# Reading a Charged, Glycine-Rich Surface: A Nanobody Against Guanylate Kinase

Our target is guanylate kinase from Cyclophyllidea, the tapeworm order; the enzyme passes a phosphate from ATP to GMP. The binder is a nanobody. Every structure and outcome in this talk is computed, plausible but untested by experiment.

The site poses a mixed chemical problem. A glycine-rich loop offers backbone groups but few side chains to grip. Around it, acidic and basic residues sit close together, so a charge that suits one neighbor can offend the next. Scattered among them are a few aromatic and greasy surfaces. A binder has to satisfy all three features at once.

Target sequence: MSSDTSVISKEEPQCQREVEKASHSKAVPLVICGPSGSGKSSIIERLLHRNPNVFKVCISHTTRQKRPNEIDGKDYIFVTKEEFQAAIKRNEFVEFAVFSGNYYGTSKEQMEKVIQEEKVCIFELDTQGVEQIRKTGINPICVFIRPRNYAILEKRLRTYSVESEEHILQRLAIAHHEMQYALDEEVFDKVVTNENLESAVREIEFFLQQDERLHHLFTESRTPSKPATKKHYQQ

Starting nanobody sequence: QVQLVESGGGLVQSGDSLRLSCTASGRIFSESTMGWYRQAPGKRRELVADIAIFGRTNYADSVKGRFTISRDNTKDTVYLQMNSLKPEDTAVYYCNAKIKDFDVDYWGKGTQVTVSS

The two are predicted to dock like this:
């Protein structure tokens, strides 16, 4: 009387794909936030310039009418209010907001396109956008840019703005509120004071290089392993 | 006061080259993405090329390979080198300075480029 019950091994070696995936895990977005006039745009442009194979800016959708200096699909994706509202219902946005009667938002599709290029999608968001994206399962890296002091911020606003004194003061009050939010809420992974552009950018780069999800993008030259061959033998 | 002053427009023959210049005043250049836009009669104004503060460029498909945008930060001047000009390049060309951090645009008055066949 023999009972030999062999248990069929069901261990499929799945771990190697998981290990390889971990060393090339999906890049997470970088969110840059800060008051108007803090130098966010210069910091973003310098990051792009210094790291041309690492970052890409995500293009937002808007219901605002295109200005003469804008290109559909490059500056914004211009849509109707009806189209935007339908996309909200379909949960197609990572974040959206309303400003002066117009919708602005970044779609999941635009973010996925950048991730498919193996690049870090940069979001330039206000504090409302930061709140929304942090409530998703995306877990972005959020960096707040603050000016050295309010006097410098005010000087830049007055130098470049064509707005009334009343509007300038309103923008300064908003900036003060945003800076308090950044300090009080522990929402941001890093707060950078922009005293010197190069130092601020290097501080951000160093911070990002320590993130286990991103460090591989900085430690090796990102040469396309096999760029798509454009030699067409038939045509 | 902020001013953008274009120069270098004119009448040329098809296949010719032309170089536009735009000089910015009012200490805005170093913080601006500088651009060239054009508007032909009966058409909407369209981007031709722009260049960010650290040199990242963008071109309309219709001019790619023929036009080159560049900037000289020491002279607060942006240039558009236009080669292999075609009659369809005939337009008023406008200089633009965009300071995104403040959501502000500045525009020049434009310079006429006419390309005859």
């Amino acid at each position: 009387m023999s009972s030999d019950t062999s248990v069929i091994s069901k261990e499929e070696p799945q771990c190697q794909r998981e290990v390889e995936k971990a060393s090339h895990s999906k890049a997470v977005p970088l969110v840059i936030c800060g008051p108007s006039g803090s130098g966010k745009s210069s910091i973003i442009e310098r990051l792009l310039h210094r790291n041309p194979n690492v970052f890409k800016v995500c293009i937002s959708h808007t219901t605002r009418q295109k200005r003469p200096n804008e290109i559909d699909g490059k500056d914004y994706i211009f849509v109707t209010k009806e189209e935007f509202q339908a996309a909200i219902k379909r949960n197609e946005f990572v974040e959206f907001a309303v400003f002066s009667g117009n919708y602005y938002g970044t779609s999941k599709e635009q973010m996925e396109k950048v991730i498919q290029e193996e690049k870090v999608c940069i979001f330039e968001l206000d504090t409302q956008g930061v709140e929304q994206i942090r409530k998703t399962g995306i877990n972005p890296i959020c960096v707040f840019i603050r000016p050295r002091n309010y006097a410098i911020l005010e000087k830049r606003l007055r130098t470049y703005s064509v707005e009334s004194e009343e509007h300038i003061l309103q923008r300064l009050a908003i900036a003060h509120h945003e800076m308090q939010y950044a300090l009080d809420e522990e929402v941001f992974d890093k707060v950078v004071t922009n005293e010197n552009l190069e130092s601020a950018v290097r501080e951000i780069e160093f911070f990002l290089q320590q993130d286990e999800r991103l460090h591989h993008l900085f430690t090796e030259s990102r040469t396309p392993s096999k760029p798509a061959t454009k030699k067409h033998y038939q045509q | 006061q902020v001013q953008l002053v274009e120069s270098g427009g004119g009448l040329v023959q098809s296949g010719d080259s032309l170089r536009l210049s735009c000089t910015a005043s009012g200490r805005i250049f170093s913080e601006s993405t500088m651009g060239w836009y054009r508007q032909a009669p009966g058409k909407r104004r369209e981007l031709v090329a722009d260049i960010a503060i650290f040199g990242r460029t963008n071109y309309a498909d219709s001019v790619k390979g023929r036009f080159t945008i560049s900037r000289d930060n020491t002279k607060d001047t942006v240039y558009l080198q236009m080669n292999s000009l075609k009659p369809e390049d005939t337009a008023v060309y406008y200089c633009n300075a965009k300071i995104k951090d403040f959501d502000v645009d500045y525009w020049g008055k434009g310079t006429q480029v006419t390309v005859s066949s």

Residue numbers run sequentially along each chain, not by an antibody numbering scheme. On the target, the glycine-rich loop includes Gly37 and Gly39, with Lys40 just beyond. Glu45, Arg46 and His49 lie on one helix, Arg156, Leu157 and Tyr160 on another, and Arg67, Asn69 and Asp75 in loops. The starting nanobody is our first parent; each variant is compared with the parent of the moment.

## 1. Lys98Phe

The first substitution is Lys98Phe, in the binder's CDR3. This variant outperforms the parent in silico and becomes the new parent. In the old model, Lys98 only grazes the target's Asn69 and Asp75. The new Phe98 settles into no lasting contact with the target either, so the contacts do not explain the predicted gain.

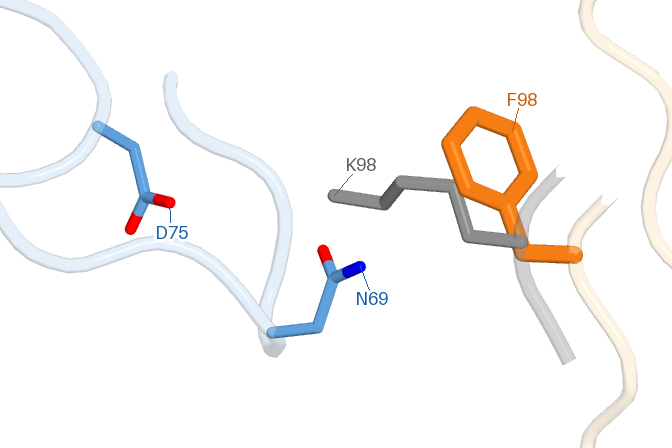
Close-up of Lys98Phe, with the old side chain in gray, the new one in orange and target residues Asn69 and Asp75 in blue. These views use one predicted model apiece and draw its polar contacts as dashes; the text follows the consensus of the predictions, so the two can differ.

## 2. Glu31Gly

In CDR1, the substitution is Glu31Gly. The variant underperforms in silico, and the parent stays. Glu31 forms a salt bridge with the target's Arg156, and hydrogen-bonds to and packs against Tyr160. The model does not place Gly31 with confidence, but glycine has no side chain, so the likely cost is the lost charge pairing with Arg156.

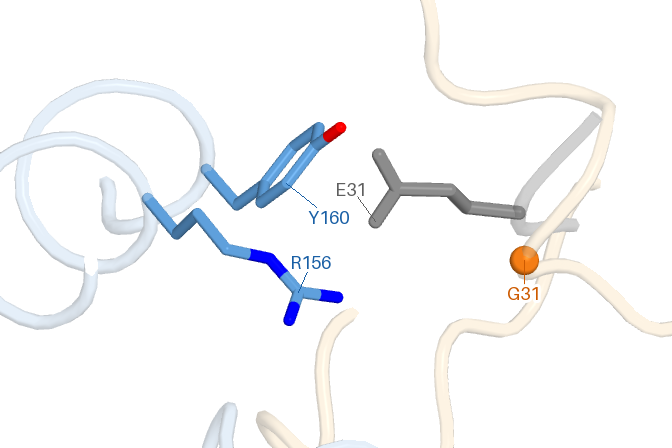
Close-up of Glu31Gly beside target residues Arg156 and Tyr160.

## 3. Phe54Met and Lys100Ala

Two substitutions arrive together: Phe54Met in CDR2 and Lys100Ala in CDR3. Predicted binding is reduced, and the parent is kept. Phe54 lies against the target's Glu45, Arg46, His49 and Leu197, while Lys100 packs against Ser41 and pairs with Glu124. Neither replacement has a dependable modelled position. Alanine cannot offer Glu124 a positive charge, which may contribute, but the pair does not separate the two effects.

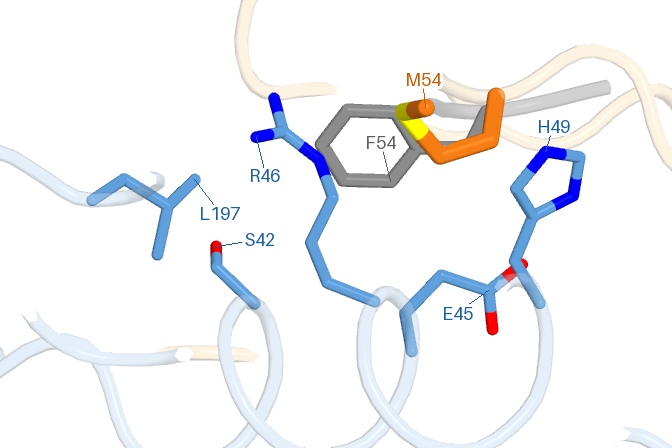
Close-up of Phe54Met near target residues Ser42, Glu45, Arg46, His49 and Leu197.

## 4. Ala52Thr and Ile99Ser

This variant combines Ala52Thr in CDR2 with Ile99Ser in CDR3. It underperforms the parent in silico and is not carried forward. Ala52 touches the target's Glu45, and Ile99 packs against Tyr160. The new side chains are not confidently placed. Serine is smaller and more polar than isoleucine, so weaker packing on Tyr160 is a possible cause, though the blame cannot be assigned to either substitution.

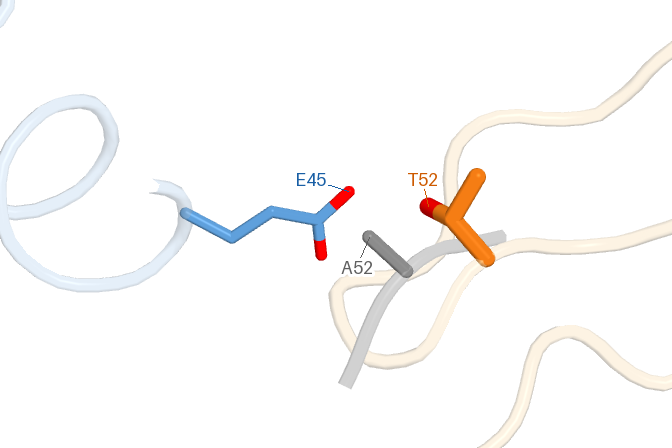
Close-up of Ala52Thr beside target residue Glu45.

## 5. Lys100Tyr

Here Lys100Tyr stands alone in CDR3. The modelled interface deteriorates badly, and the parent remains. Lys100 packs on the target's Ser41 and makes a salt bridge with Glu124. Tyrosine's position is uncertain in the model, but it is bulkier and carries no positive charge, so the loss of the pairing with Glu124 is a reasonable inference.

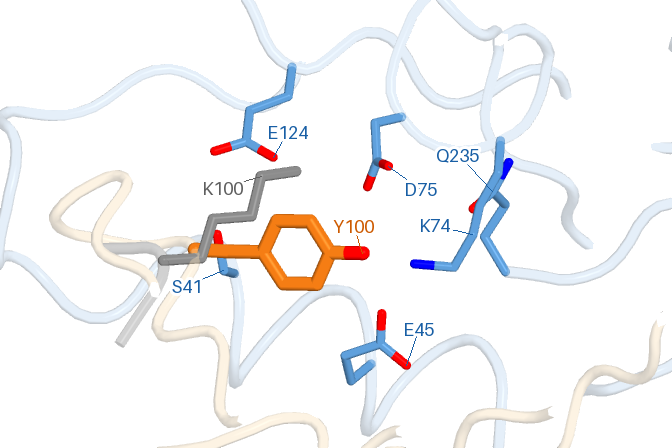
Close-up of Lys100Tyr, with target residues including Ser41, Asp75 and Glu124.

## 6. Lys100Thr and Asp101Tyr

Two neighbors in CDR3 change together: Lys100Thr and Asp101Tyr. The result is a large predicted loss, so the parent stands. Lys100 again gives up its place by Ser41 and Glu124. Asp101 is busier still: its side chain hydrogen-bonds to the backbone of the target's Gly37, Ser38 and Gly39 and forms a salt bridge with Lys40, while its own backbone hydrogen-bonds to Ser36. No reliable pose emerges for either newcomer. Both substitutions remove a charge that has an opposite partner on the target, a likely shared cause.

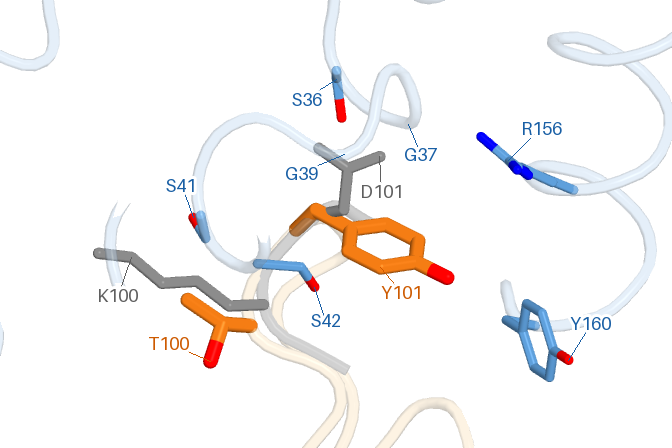
Close-up of Lys100Thr and Asp101Tyr, with target residues including Ser36, Gly37, Gly39 and Ser41.

## 7. Asp103Leu

Still in CDR3, the next substitution is Asp103Leu. It is expected to reduce affinity, and the parent is unchanged. Asp103 comes only lightly into contact with the target's Arg67 in this parent, so little direct contact is at stake. Leu103 has no trustworthy placement. Swapping a negative charge for a greasy side chain near an arginine is probably unfavorable.

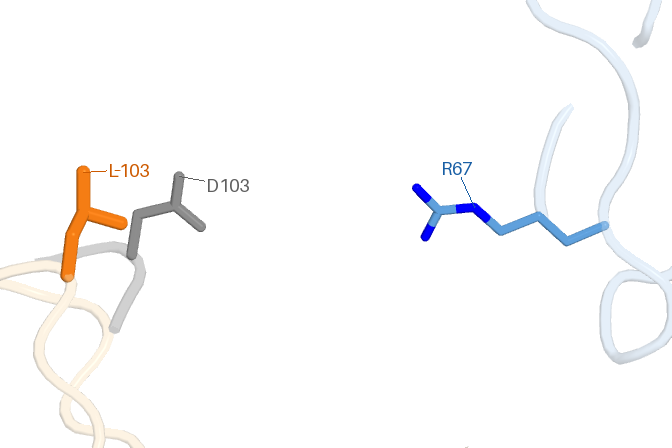
Close-up of Asp103Leu beside target residue Arg67.

## 8. Phe54Tyr and Arg56Tyr

CDR2 takes two tyrosines, Phe54Tyr and Arg56Tyr. Predicted binding is reduced, and neither goes forward. Phe54 covers the target's Glu45, Arg46, His49 and Leu197, while Arg56 forms a salt bridge with Glu45. The model is unsure where both tyrosines sit. Tyr56 lacks the positive charge that pairs with Glu45, a plausible cost, but the two changes remain entangled.

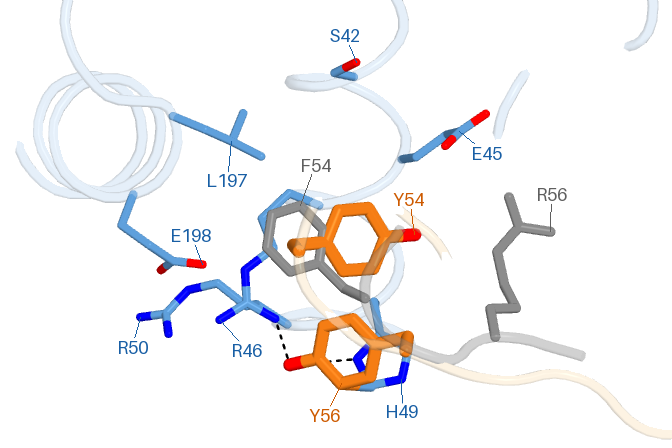
Close-up of Phe54Tyr and Arg56Tyr, with target residues including Glu45, Arg46, His49 and Leu197.

## 9. Lys100Asn

We return to CDR3 with Lys100Asn on its own. This variant underperforms the parent in silico and is set aside. The contacts at risk are the same: packing on the target's Ser41 and the salt bridge with Glu124. Asn100 is not placed confidently. Asparagine is polar but neutral, which suggests that polarity alone does not replace the lysine's charge opposite Glu124.

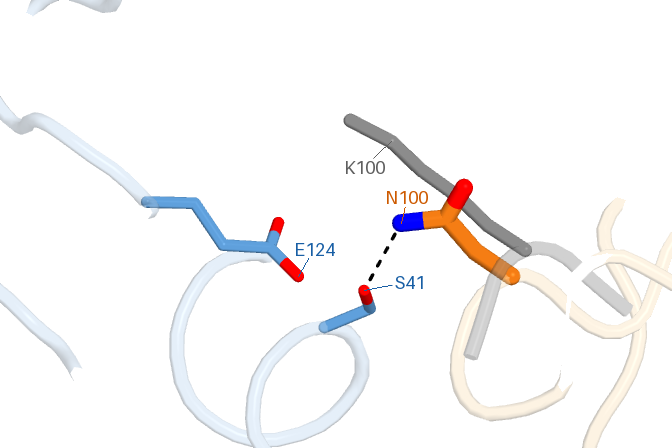
Close-up of Lys100Asn beside target residues Ser41 and Glu124.

## 10. Arg56Lys, Asn58Ser, Ile99Val and Lys100Tyr

Four substitutions come as a block: Arg56Lys and Asn58Ser in CDR2, Ile99Val and Lys100Tyr in CDR3. The modelled interface deteriorates sharply, leaving the parent in place. In that parent, Arg56 pairs with the target's Glu45, Asn58 hydrogen-bonds to Lys74, Ile99 packs on Tyr160, and Lys100 meets Ser41 and Glu124. None of the replacements has a secure pose. Lys100Tyr already costs a great deal alone, so it probably contributes here; the other three cannot be judged individually.

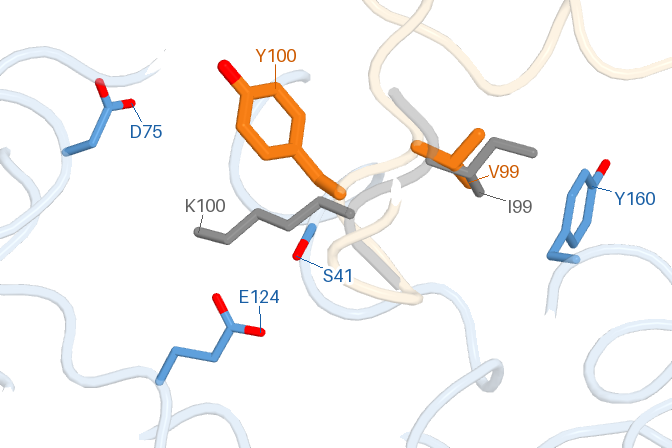
Close-up of Ile99Val and Lys100Tyr, with target residues Ser41, Asp75, Glu124 and Tyr160.

## 11. Phe54Asp and Phe102Leu

Two phenylalanines are replaced, Phe54Asp in CDR2 and Phe102Leu in CDR3. The variant suffers a large predicted loss and is not adopted. Phe54 covers the helix around the target's Glu45 and reaches Leu197, while Phe102 packs against Gly37, Arg156, Leu157 and Tyr160. Neither new side chain is modelled with confidence. Both changes remove an aromatic ring from a packed position, a likely cause, though their shares are unknown.

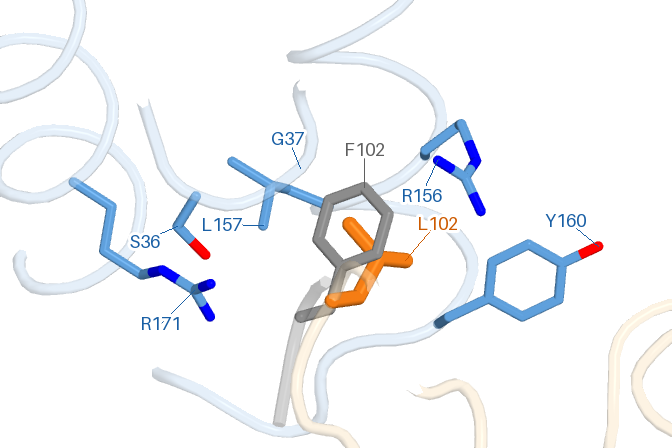
Close-up of Phe102Leu, with target residues including Gly37, Arg156, Leu157 and Tyr160.

## 12. Thr33Trp and Ile53Leu

The pair here is Thr33Trp in CDR1 and Ile53Leu in CDR2. Together they outperform the parent in silico, and both are carried forward. Thr33 has no lasting contact with the target, whereas Trp33 packs against Ser41 and Glu45. Ile53 only skims Ser42, whereas Leu53 packs on it. The larger tryptophan probably covers surface that threonine leaves open, but the pair does not tell us how much each substitution adds.

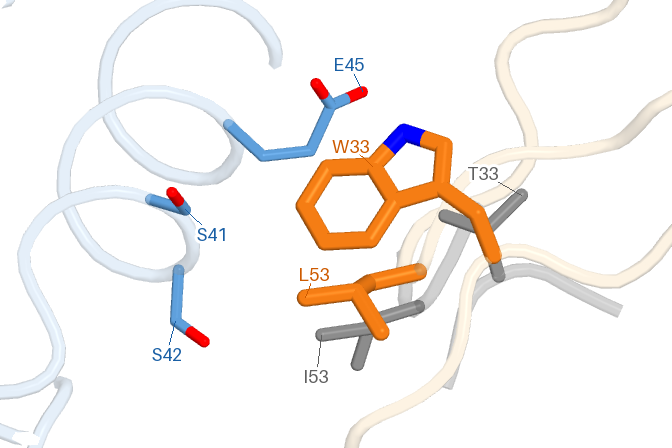
Close-up of Thr33Trp and Ile53Leu beside target residues Ser41, Ser42 and Glu45.

## 13. Phe54Tyr

Phe54Tyr now appears alone in CDR2, against the new parent. Predicted binding is reduced, and Phe54 stays. This time the new side chain is visible in the model: Tyr54 still packs against the target's Glu45, Arg46 and His49, but no longer against Leu197. Losing that greasy contact is the likeliest visible cost.

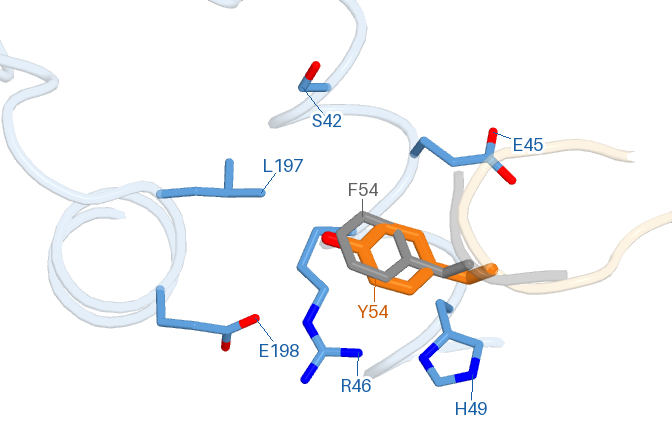
Close-up of Phe54Tyr, with target residues including Glu45, Arg46, His49 and Leu197.

## 14. Trp33Lys, Asn96Pro, Asp101His and Val104Met

This variant carries Trp33Lys in CDR1 with Asn96Pro, Asp101His and Val104Met in CDR3. It falls far below the parent in silico, and nothing is kept. Trp33 packs on the target's Ser41 and Glu45, Val104 packs on Tyr160, and Asn96 has no steady contact. Asp101 hydrogen-bonds through its side chain to the backbone of Gly37, Ser38, Gly39 and Lys40. The replacements all lack a confident pose. Losing the aspartate's negative charge beside Lys40 may matter, but four changes at once hide the individual effects.

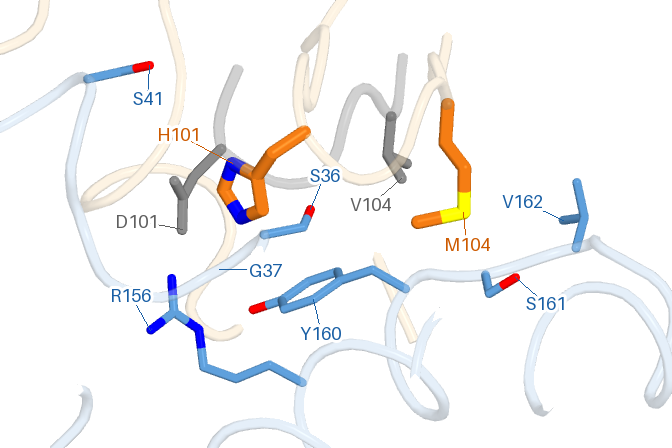
Close-up of Asp101His and Val104Met, with target residues including Gly37, Ser41, Tyr160 and Val162.

## 15. Phe54Ile, Asn58Asp, Asn96Met and Asp101Lys

Another set of four follows: Phe54Ile and Asn58Asp in CDR2, Asn96Met and Asp101Lys in CDR3. It brings a large predicted loss, and the parent survives. Phe54 and Asp101 hold the same contacts as before, Asn58 hydrogen-bonds to and packs on the target's Lys74, and Asn96 touches nothing steadily. The new side chains cannot be placed reliably. Asp101Lys reverses the charge near Lys40, so repulsion is a reasonable suspicion, not an isolated effect.

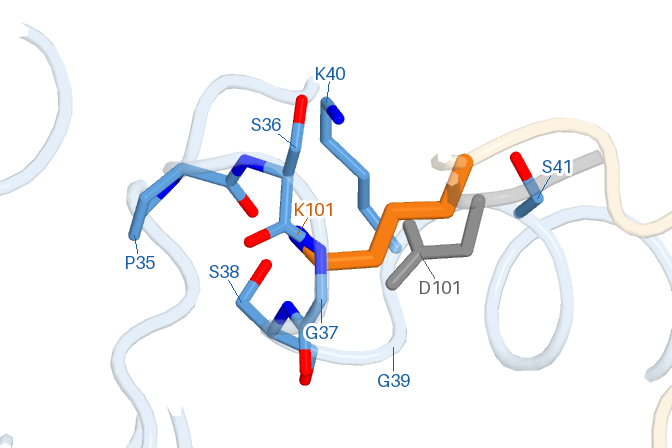
Close-up of Asp101Lys, laid onto the earlier design's pose, with target residues including Gly37, Ser38, Gly39 and Lys40.

## 16. Ala52Arg and Phe102Tyr

CDR2 receives Ala52Arg and CDR3 receives Phe102Tyr. The modelled interface improves, and this variant becomes the parent. Ala52 merely packs on the target's Glu45; Arg52 hydrogen-bonds to the backbone of Asn69 and forms a salt bridge with Asp75. Tyr102 keeps its predecessor's packing on Gly37, Arg156, Leu157 and Tyr160, although a hydrogen bond from the residue's backbone to Arg171 disappears. Elsewhere, Trp33 gains a hydrogen bond to Glu45 while Arg56 loses its salt bridge there. The new charge pairing with Asp75 is a plausible source of the gain, though the two substitutions are not separated.

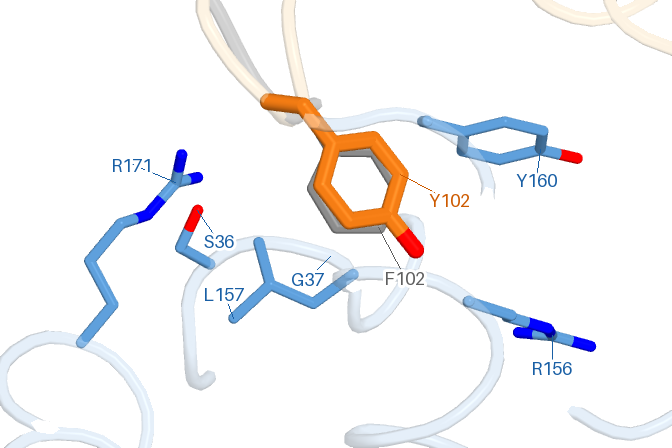
Close-up of Phe102Tyr, with target residues including Gly37, Arg156, Leu157 and Tyr160.

## 17. Leu53Val, Phe54Tyr, Arg56Pro and Ile99His

Three CDR2 substitutions, Leu53Val, Phe54Tyr and Arg56Pro, join Ile99His in CDR3. The variant outperforms its parent in silico and is carried forward. Val53 retains packing on the target's Glu45 but drops Ser42. Tyr54 again keeps Glu45, Arg46 and His49 without Leu197. Arg56 was making only light contact, and Pro56 makes none that lasts. His99 exchanges packing on Tyr160 for a slight touch on Ser42, while the binder's Val2 now packs on Tyr160 and Asp50 on Asn69. These mixed gains and losses do not clearly explain the improvement, and no single substitution earns the credit.

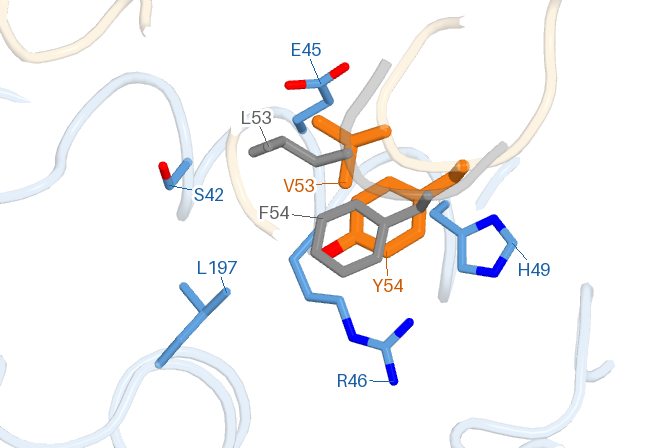
Close-up of Leu53Val and Phe54Tyr beside target residues Ser42, Glu45, Arg46, His49 and Leu197.

## The assembled design

That variant is the overall best, with a large predicted gain over the starting nanobody.

Best design sequence: QVQLVESGGGLVQSGDSLRLSCTASGRIFSESWMGWYRQAPGKRRELVADIRVYGPTNYADSVKGRFTISRDNTKDTVYLQMNSLKPEDTAVYYCNAFHKDYDVDYWGKGTQVTVSS

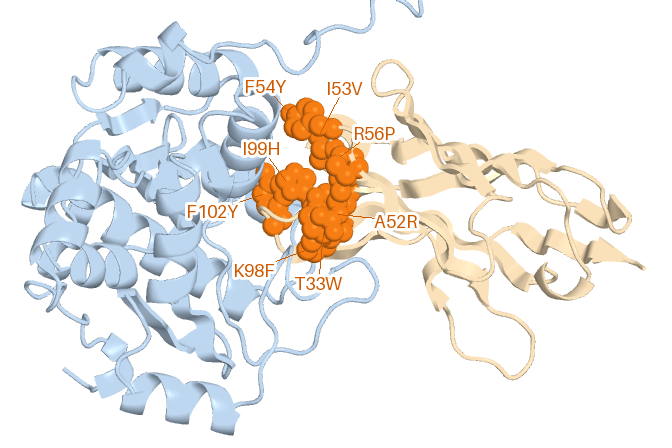
The whole complex, with the target in pale blue, the binder in pale orange, and the side chains that differ from the start as orange spheres.

## What this target wants from a binder

The predictions favor a CDR3 that meets the glycine-rich loop with an acid. Asp101 reaches backbone groups there in every parent, and each variant that replaces it loses heavily, though always alongside other changes. Next to it, they favor lysine at position 100: tyrosine and asparagine each lose on their own, even though the best model shows Lys100 only packing on Ser41.

Position 102 appears to want an aromatic ring against Arg156, Leu157 and Tyr160; phenylalanine and tyrosine both serve in successful parents. Around Glu45, a broad Trp33 and an aromatic residue at 54 look useful. Tyrosine at 54 depends on context, losing alone but present in the best design. Arginine at 52 suits Asp75 and the backbone of Asn69, with its benefit still tied to Phe102Tyr.

Acids also suit the basic patches. Glu31 and Asp103 are each costly to remove from an early parent, though neither shows a notable contact in the best model, where Asp105 pairs with Arg67. Phe98 is favored by a clean single substitution, and in the best model it packs on Arg67.

What the predictions advise against is neutralizing Lys100, replacing Asp101, or trading the aromatic residue at 54 for a small or acidic one, with the last two warnings resting on combined changes. Positions 53, 56 and 99 seem more tolerant, but their best residues were only tested together.